Target, a bacterial phage tail protein: MSTKITIPQFAICINNHGYEDDLIVRMVYQVLPDEAATQSNYLRIVDETGEDYLYPAAFFIPIIVPNEAEQLLLNAA

Starting binder, a 113-residue nanobody: QVQLVESGGGLVQPGRSLRLSCAASGYRVSHQYAAWYRQAPGKQRELVASIEHLEPPKYADSVKGRFTISRDNGKNTVYLQMNSLKPEDTAVYYCNVDLHRYWGQGTQVTVSS

Predicted starting complex, target first:
């Protein structure tokens, strides 16, 4: 009953209030696994700087992307 | 690589003040979660204060009204202003960013009556 198989996850930013320099609304971002962040209502996001930081989970909607898009999104990062 | 360097600890008399600094490199502190923890001998590490973007700072009940967490984005530094110090504040104080991911080496604060 482990769900730790790591498939890259993505989320669309729906709110960037207070983070306008680091996040763009309607942009898709990679979400990295982080149990402590999830427990605290954060997501670990690779943001516009290309580094990962924690952001309020409520600012994003998780999405599933087609395999073709997955590689392009990871390479664009 | 992320490095956090605490400074500002020392030996002070009760009722005095200290300002702790946590200078970060390899990690941007602006708009991000940061916290101060402390650990007295024989005790578990406890949260003292935390700050995040767009919300008021949070404090342990034992330090409310006496301690203030803040940050200076231009210096990439997090602060803990500690006023009206008491002997029970004696501990090693640790800077934490990224929700327990990165920690400093700690700085000793000793309040001696």
């Amino acid at each position: 009953m482990s769900t730790k198989i790591t498939i890259p996850q993505f989320a669309i930013c729906i709110n960037n209030h207070g983070y306008e320099d680091d996040l763009i609304v309607r942009m898709v971002y990679q979400v990295l696994p982080d149990e402590a962040a999830t427990q605290s209502n954060y997501l670990r996001i690779v943001d516009e700087t290309g580094e990962d930081y924690l952001y309020p989970a409520a600012f994003f909607i998780p999405i599933i992307v087609p395999n073709e898009a997955e590689q392009l999104l990871l390479n664009a990062a | 690589q992320v490095q956090l360097v605490e400074s500002g600890g020392g030996l002070v008399q009760p009722g005095r003040s200290l300002r702790l600094s946590c200078a970060a490199s390899g990690y941007r502190v602006s708009h991000q979660y940061a916290a101060w923890y402390r650990q007295a001998p024989g005790k578990q590490r406890e949260l003292v204060a935390s700050i995040e973007h767009l919300e008021p700072p949070k404090y342990a009940d034992s330090v409310k009204g006496r301690f203030t967490i803040s940050r200076d984005n231009g210096k990439n530094t997090v602060y803990l202003q500690m006023n009206s110090l008491k002997p029970e504040d004696t501990a090693v104080y640790y800077c934490n960013v990224d929700l327990h991911r990165y920690w400093g080496q700690g700085t000793q604060v000793t309040v001696s009556s």

The target site centres on strand residues Tyr42, Arg44, Asp47 and Asp52 through Tyr55. It also takes in loop residues His17, Gly18, Tyr19 and Asp22, and helical residues Ala37, Ser40 and Phe59. Numbering is sequential along each chain, with no antibody scheme. Every structure and outcome here is computed, and none is measured in an experiment.

The first candidate, Q32E+E52W, is expected to leave binding about as it is. In CDR1, Glu32 keeps the glutamine's contact with target Tyr53 and adds a hydrogen bond to the backbone of target Leu54. In CDR2, Trp52 trades a hydrogen bond to target Tyr42 for packing against target Tyr42 and Leu54. Gains and losses may cancel, and the starting design remains the incumbent.

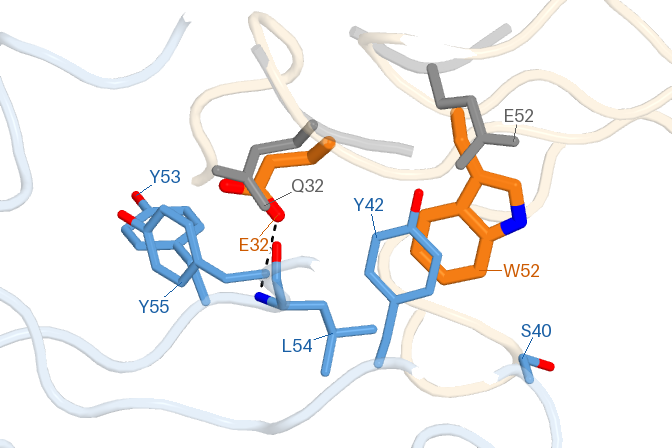
Q32E+E52W near target Tyr42, Tyr53 and Leu54, with old side chains gray, new ones orange and target residues blue. Only one of the repeated predictions is pictured each time, with dashes for its possible hydrogen bonds; the text follows the consensus of the predictions, so the two can differ.

Carrying Q32M, the binder is predicted to bind better than the incumbent. Gln32 rests against target Tyr53 alone, while methionine also reaches Tyr19 and Tyr55. A flexible, nonpolar chain probably suits the space among these rings better than an amide does. Q32M is carried forward.

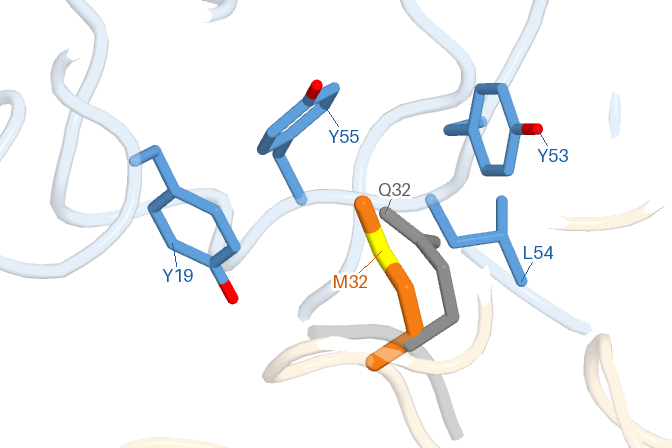
Q32M among target Tyr19, Tyr53 and Tyr55.

The computed effect of R28K+D98R on binding is strongly negative. In the incumbent, CDR1 Arg28 forms salt bridges with target Asp22 and Asp47, and CDR3 Asp98 pairs with target Arg44. The candidate cannot be placed reliably. Arginine at 98 may repel Arg44, and lysine offers fewer hydrogen bonds than arginine, so either replacement could be responsible.

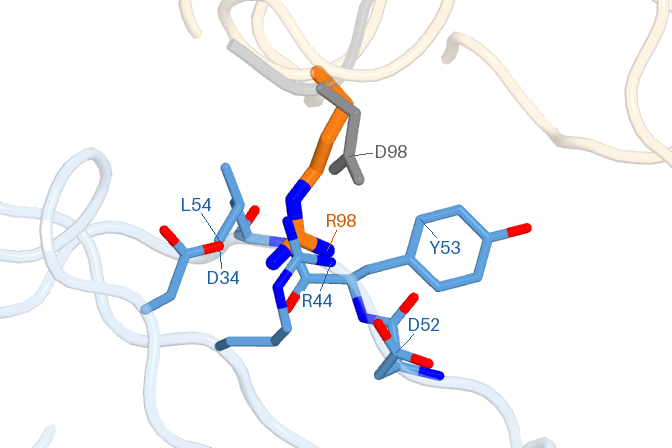
D98R, laid onto the earlier pose, near target Arg44, Asp52 and Leu54.

M32W+Y33L is expected to weaken binding. CDR1 Leu33 lies against target Tyr42 and Leu54, where tyrosine only grazes Tyr42. Of the methionine's target partners, however, Trp32 keeps only Tyr53, and binder Arg28 loses its salt bridge to target Asp47. The rigid indole may fit poorly among the tyrosines.

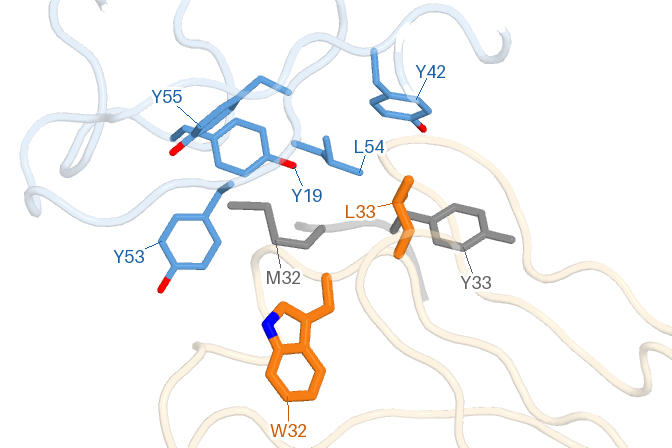
M32W+Y33L beside target Tyr19, Tyr42, Tyr53, Leu54 and Tyr55.

With Y27R+L99I, the binder is predicted to bind far worse than the incumbent. Beforehand, CDR1 Tyr27 leans on target Tyr53, and CDR3 Leu99 sits against target Ala37, Tyr42 and Leu54. No dependable arrangement emerges afterward. Exchanging a ring for a charge could be costly, as could branching closer to the backbone at 99.

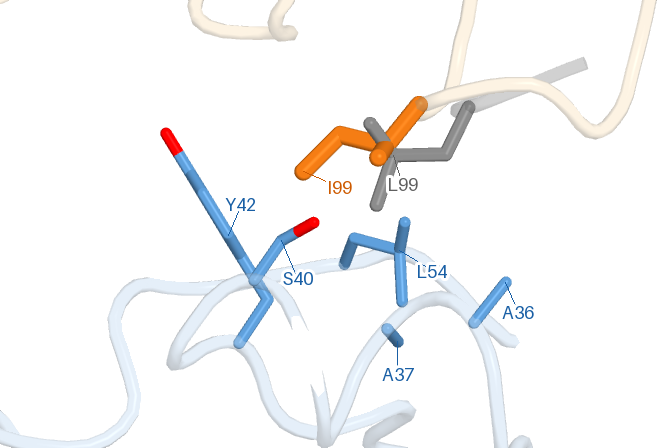
L99I near target Ala37, Tyr42 and Leu54.

The modelled effect of R28E+E52L on binding is sharply negative. Glutamate brings a negative charge to the position facing target Asp22 and Asp47, and leucine cannot make binder Glu52's hydrogen bond to target Tyr42. Repulsion is a plausible cause, though the new complex is too uncertain to show it.

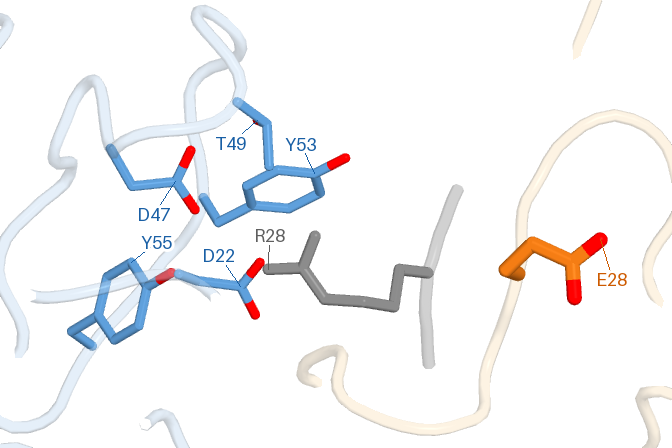
R28E near target Asp22, Asp47 and Tyr53.

R28H is expected to weaken binding greatly. Besides its salt bridges, Arg28 lies along target Tyr53, makes a backbone hydrogen bond with it, and hydrogen-bonds to target Tyr55. With histidine, the binder has no reliable placement. This lone replacement shows that the arginine matters, probably because a shorter, mostly neutral side chain cannot bridge the aspartates.

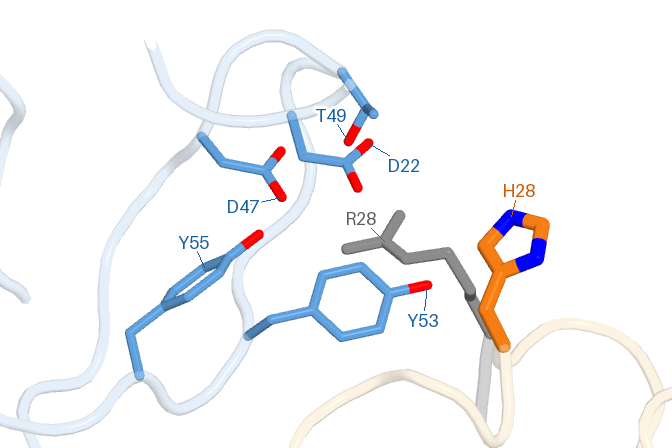
R28H, laid onto the earlier pose, near target Asp22, Asp47, Tyr53 and Tyr55.

Carrying D98Q, the binder is predicted to fall far below the incumbent. Asp98 pairs with target Arg44 and touches target Leu54, whereas the glutamine candidate yields no trustworthy contacts. A neutral amide cannot form the salt bridge, and its extra length may also fit badly.

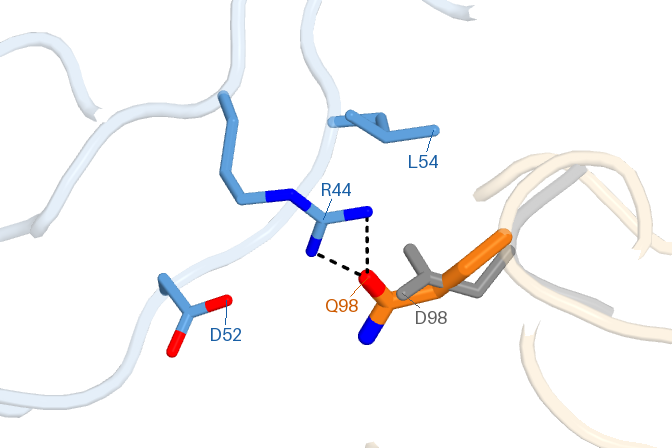
D98Q beside target Arg44, Asp52 and Leu54.

The computed effect of S30A+E55V on binding is positive. Neither CDR1 position 30 nor CDR2 position 55 holds a lasting contact with the target, before or after, and binder Leu99 loses its contact with target Tyr42. The contacts do not explain the gain. Both replacements join Q32M in the incumbent.

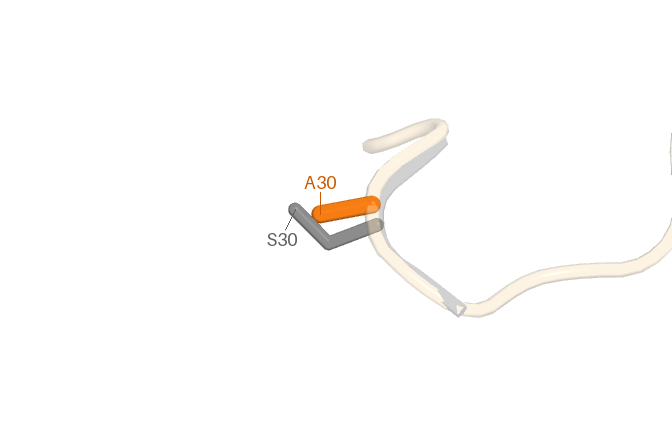
S30A, with no target residue close enough to draw.

Y27V+H31D is expected to weaken binding severely. It removes CDR1 rings that meet target tyrosines: binder Tyr27 against Tyr53, and binder His31 against Tyr19. Where this candidate would sit is unclear. Lost aromatic packing may contribute, as may a new negative charge near target Asp22.

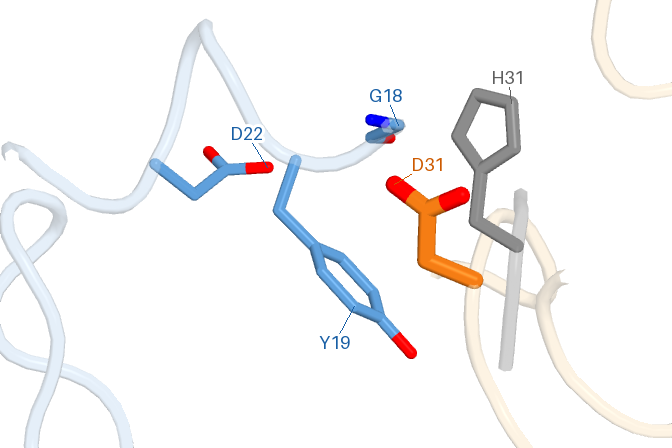
H31D, laid onto the earlier pose, near target Gly18, Tyr19 and Asp22.

With L99V+R101T, predicted binding is far worse than the incumbent's. In CDR3, Leu99 touches target Ala37 and Leu54, while Arg101 forms a salt bridge with target Asp52 and lies against target Arg44 despite their like charges. The shorter replacements may not reach these partners, but no reliable geometry confirms this.

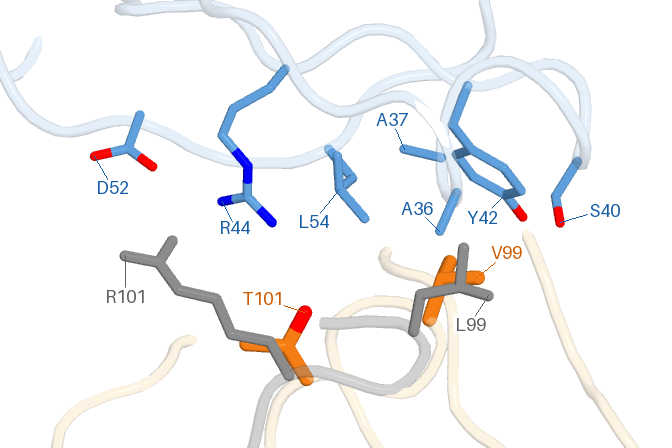
L99V+R101T near target Ala37, Arg44, Asp52 and Leu54.

The modelled effect of R28M+H53W on binding is negative. The binder shifts, and Met28 meets target Tyr19 in place of the arginine's salt bridges. In CDR2, Trp53 gives up the histidine's contacts with target His17, Gly18 and Tyr19, keeps Phe59, and gains Pro56 and a backbone hydrogen bond with Tyr42. The new contacts apparently do not make up for the old.

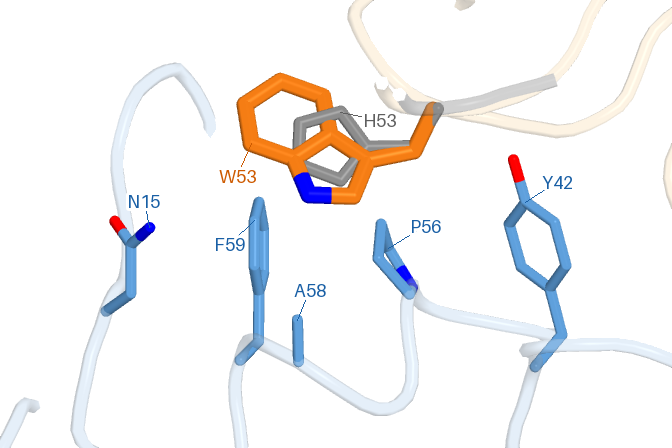
H53W near target Tyr42, Pro56 and Phe59, with the old binder laid onto the new pose.

M32Y is expected to weaken binding greatly. Met32 nestles among target Tyr19, Tyr53 and Tyr55, but with tyrosine the binder's position becomes uncertain. Together with the earlier tryptophan candidate, this suggests that the space accepts a pliable chain more readily than a bulky ring.

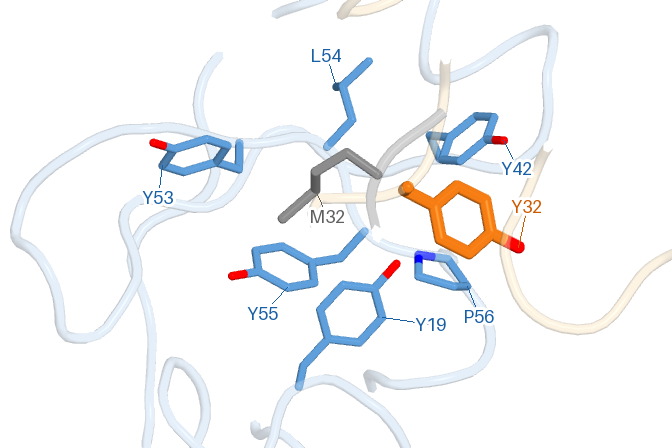
M32Y among target Tyr19, Tyr53 and Tyr55.

Carrying R28Y+D98E, the binder is predicted to bind far worse than the incumbent. Tyrosine lacks the charge that pairs with target Asp22 and Asp47, while glutamate keeps the charge facing target Arg44 on a longer chain. The complex is too uncertain to interpret, and either replacement may contribute.

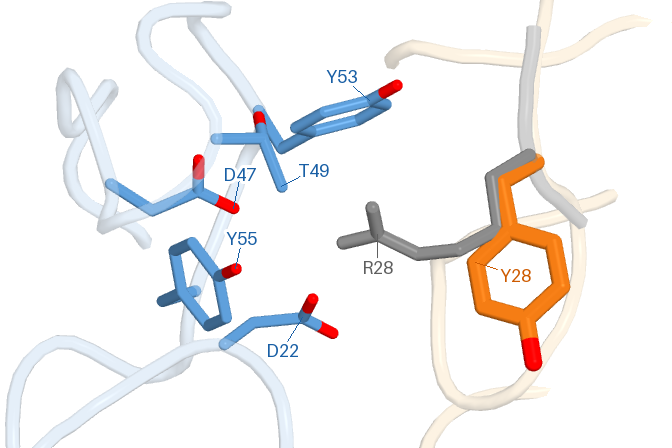
R28Y near target Asp22, Asp47 and Tyr53.

The computed effect of H31N+H100G on binding is strongly positive. Asn31 preserves the histidine's packing against target Tyr19, adds a backbone hydrogen bond with it, and hydrogen-bonds to the backbone of target Gly18. Binder Leu99 regains target Tyr42, while binder His53 loses Gly18. A compact amide seems well matched to this target loop. CDR3 position 100 has no persistent target contact in either form, but glycine could help its own loop settle, so the credit cannot be divided. Both replacements enter the incumbent.

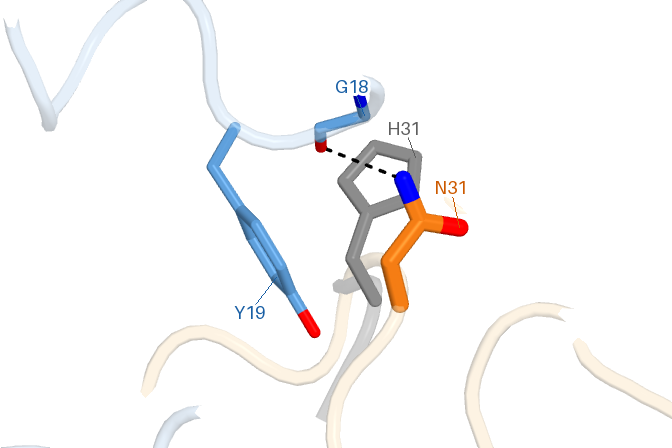
H31N beside target Gly18 and Tyr19.

R101E is expected to weaken binding sharply. Reversing the charge might seem to relieve repulsion from target Arg44, but Glu101 makes no stable target contact at all. The arginine's salt bridge to target Asp52 and its packing against Arg44 apparently outweigh that repulsion.

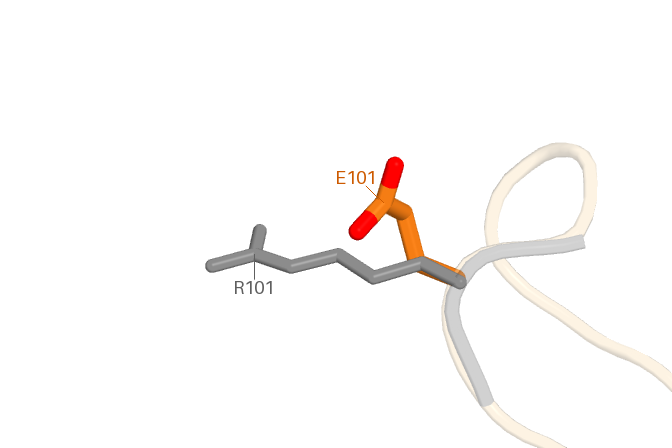
R101E, with the old binder laid onto the new pose and no target residue close enough to draw.

With R28N, the binder is predicted to bind worse than the incumbent. Asn28 retains the packing and backbone hydrogen bond with target Tyr53, but loses the salt bridges to target Asp22 and Asp47 and the hydrogen bond to Tyr55. This again points to arginine's reach and charge.

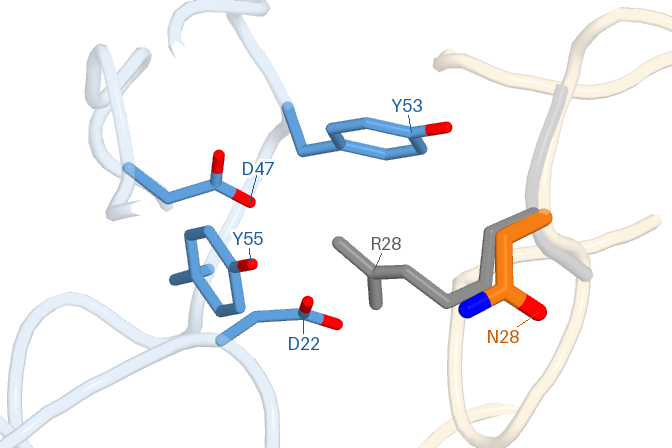
R28N near target Asp22, Asp47, Tyr53 and Tyr55.

The modelled effect of Y27F+D98E on binding is strongly negative. Phe27 still meets target Tyr53. Glu98 keeps the salt bridge to target Arg44 and adds a hydrogen bond to the backbone of target Leu54, but comes close to the like charge of target Asp52. That repulsion may explain the loss, though the missing hydroxyl at 27 could also matter.

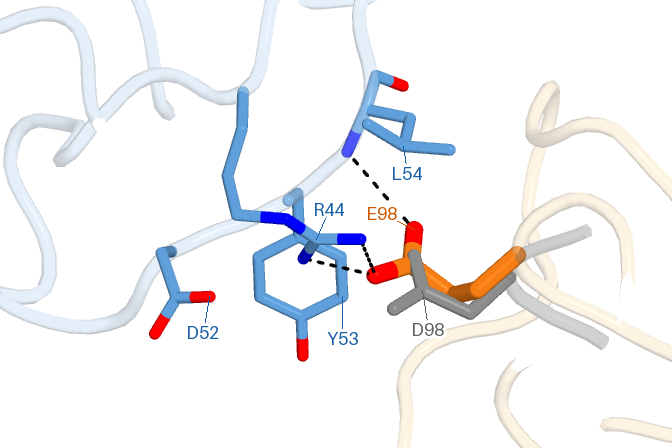
D98E beside target Arg44, Asp52 and Leu54.

Y27F+H53N is expected to weaken binding greatly. Phe27 again keeps target Tyr53. Asn53 stays against target Tyr19, moves the histidine's hydrogen bond from the backbone of target His17 to that of Gly18, and loses Phe59. Binder Asn31 also loses its backbone hydrogen bond with Tyr19. The hold on this loop may be looser, but Y27F is never tested alone and remains a possible cause.

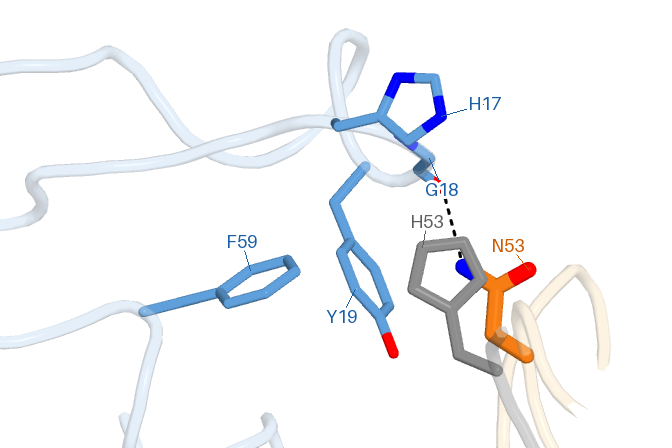
H53N near target His17, Gly18, Tyr19 and Phe59.

The best design overall carries S30A+H31N+Q32M+E55V+H100G. It is predicted to bind far better than the start, with a confidently modelled interface.

Final binder: QVQLVESGGGLVQPGRSLRLSCAASGYRVANMYAAWYRQAPGKQRELVASIEHLVPPKYADSVKGRFTISRDNGKNTVYLQMNSLKPEDTAVYYCNVDLGRYWGQGTQVTVSS

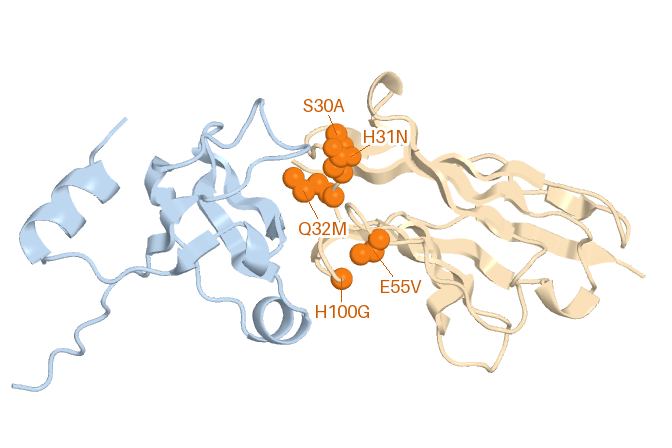
The final complex, with the target pale blue, the binder pale orange and side chains that differ from the start as orange spheres.

The predictions favor a binder that matches this target's charges with side chains of suitable length: Arg28 for target Asp22 and Asp47, Asp98 for target Arg44, and Arg101 for target Asp52. They favor flexible, nonpolar Met32 among the target tyrosines, the only gain traced to a single replacement. At target Gly18 and Tyr19, they favor the small, hydrogen-bonding Asn31, tested together with Gly100. Binder Ala30 and Val55 help as a pair for reasons that remain unclear.

On the less direct evidence of paired replacements, the predictions also favor keeping binder Tyr27 against target Tyr53, binder His53 between the target loop and Phe59, and binder Leu99 against target Ala37, Tyr42 and Leu54. In the binder, they disfavor aromatic rings at 32, any tested departure from arginine at 28 or aspartate at 98, and charge reversal at 101.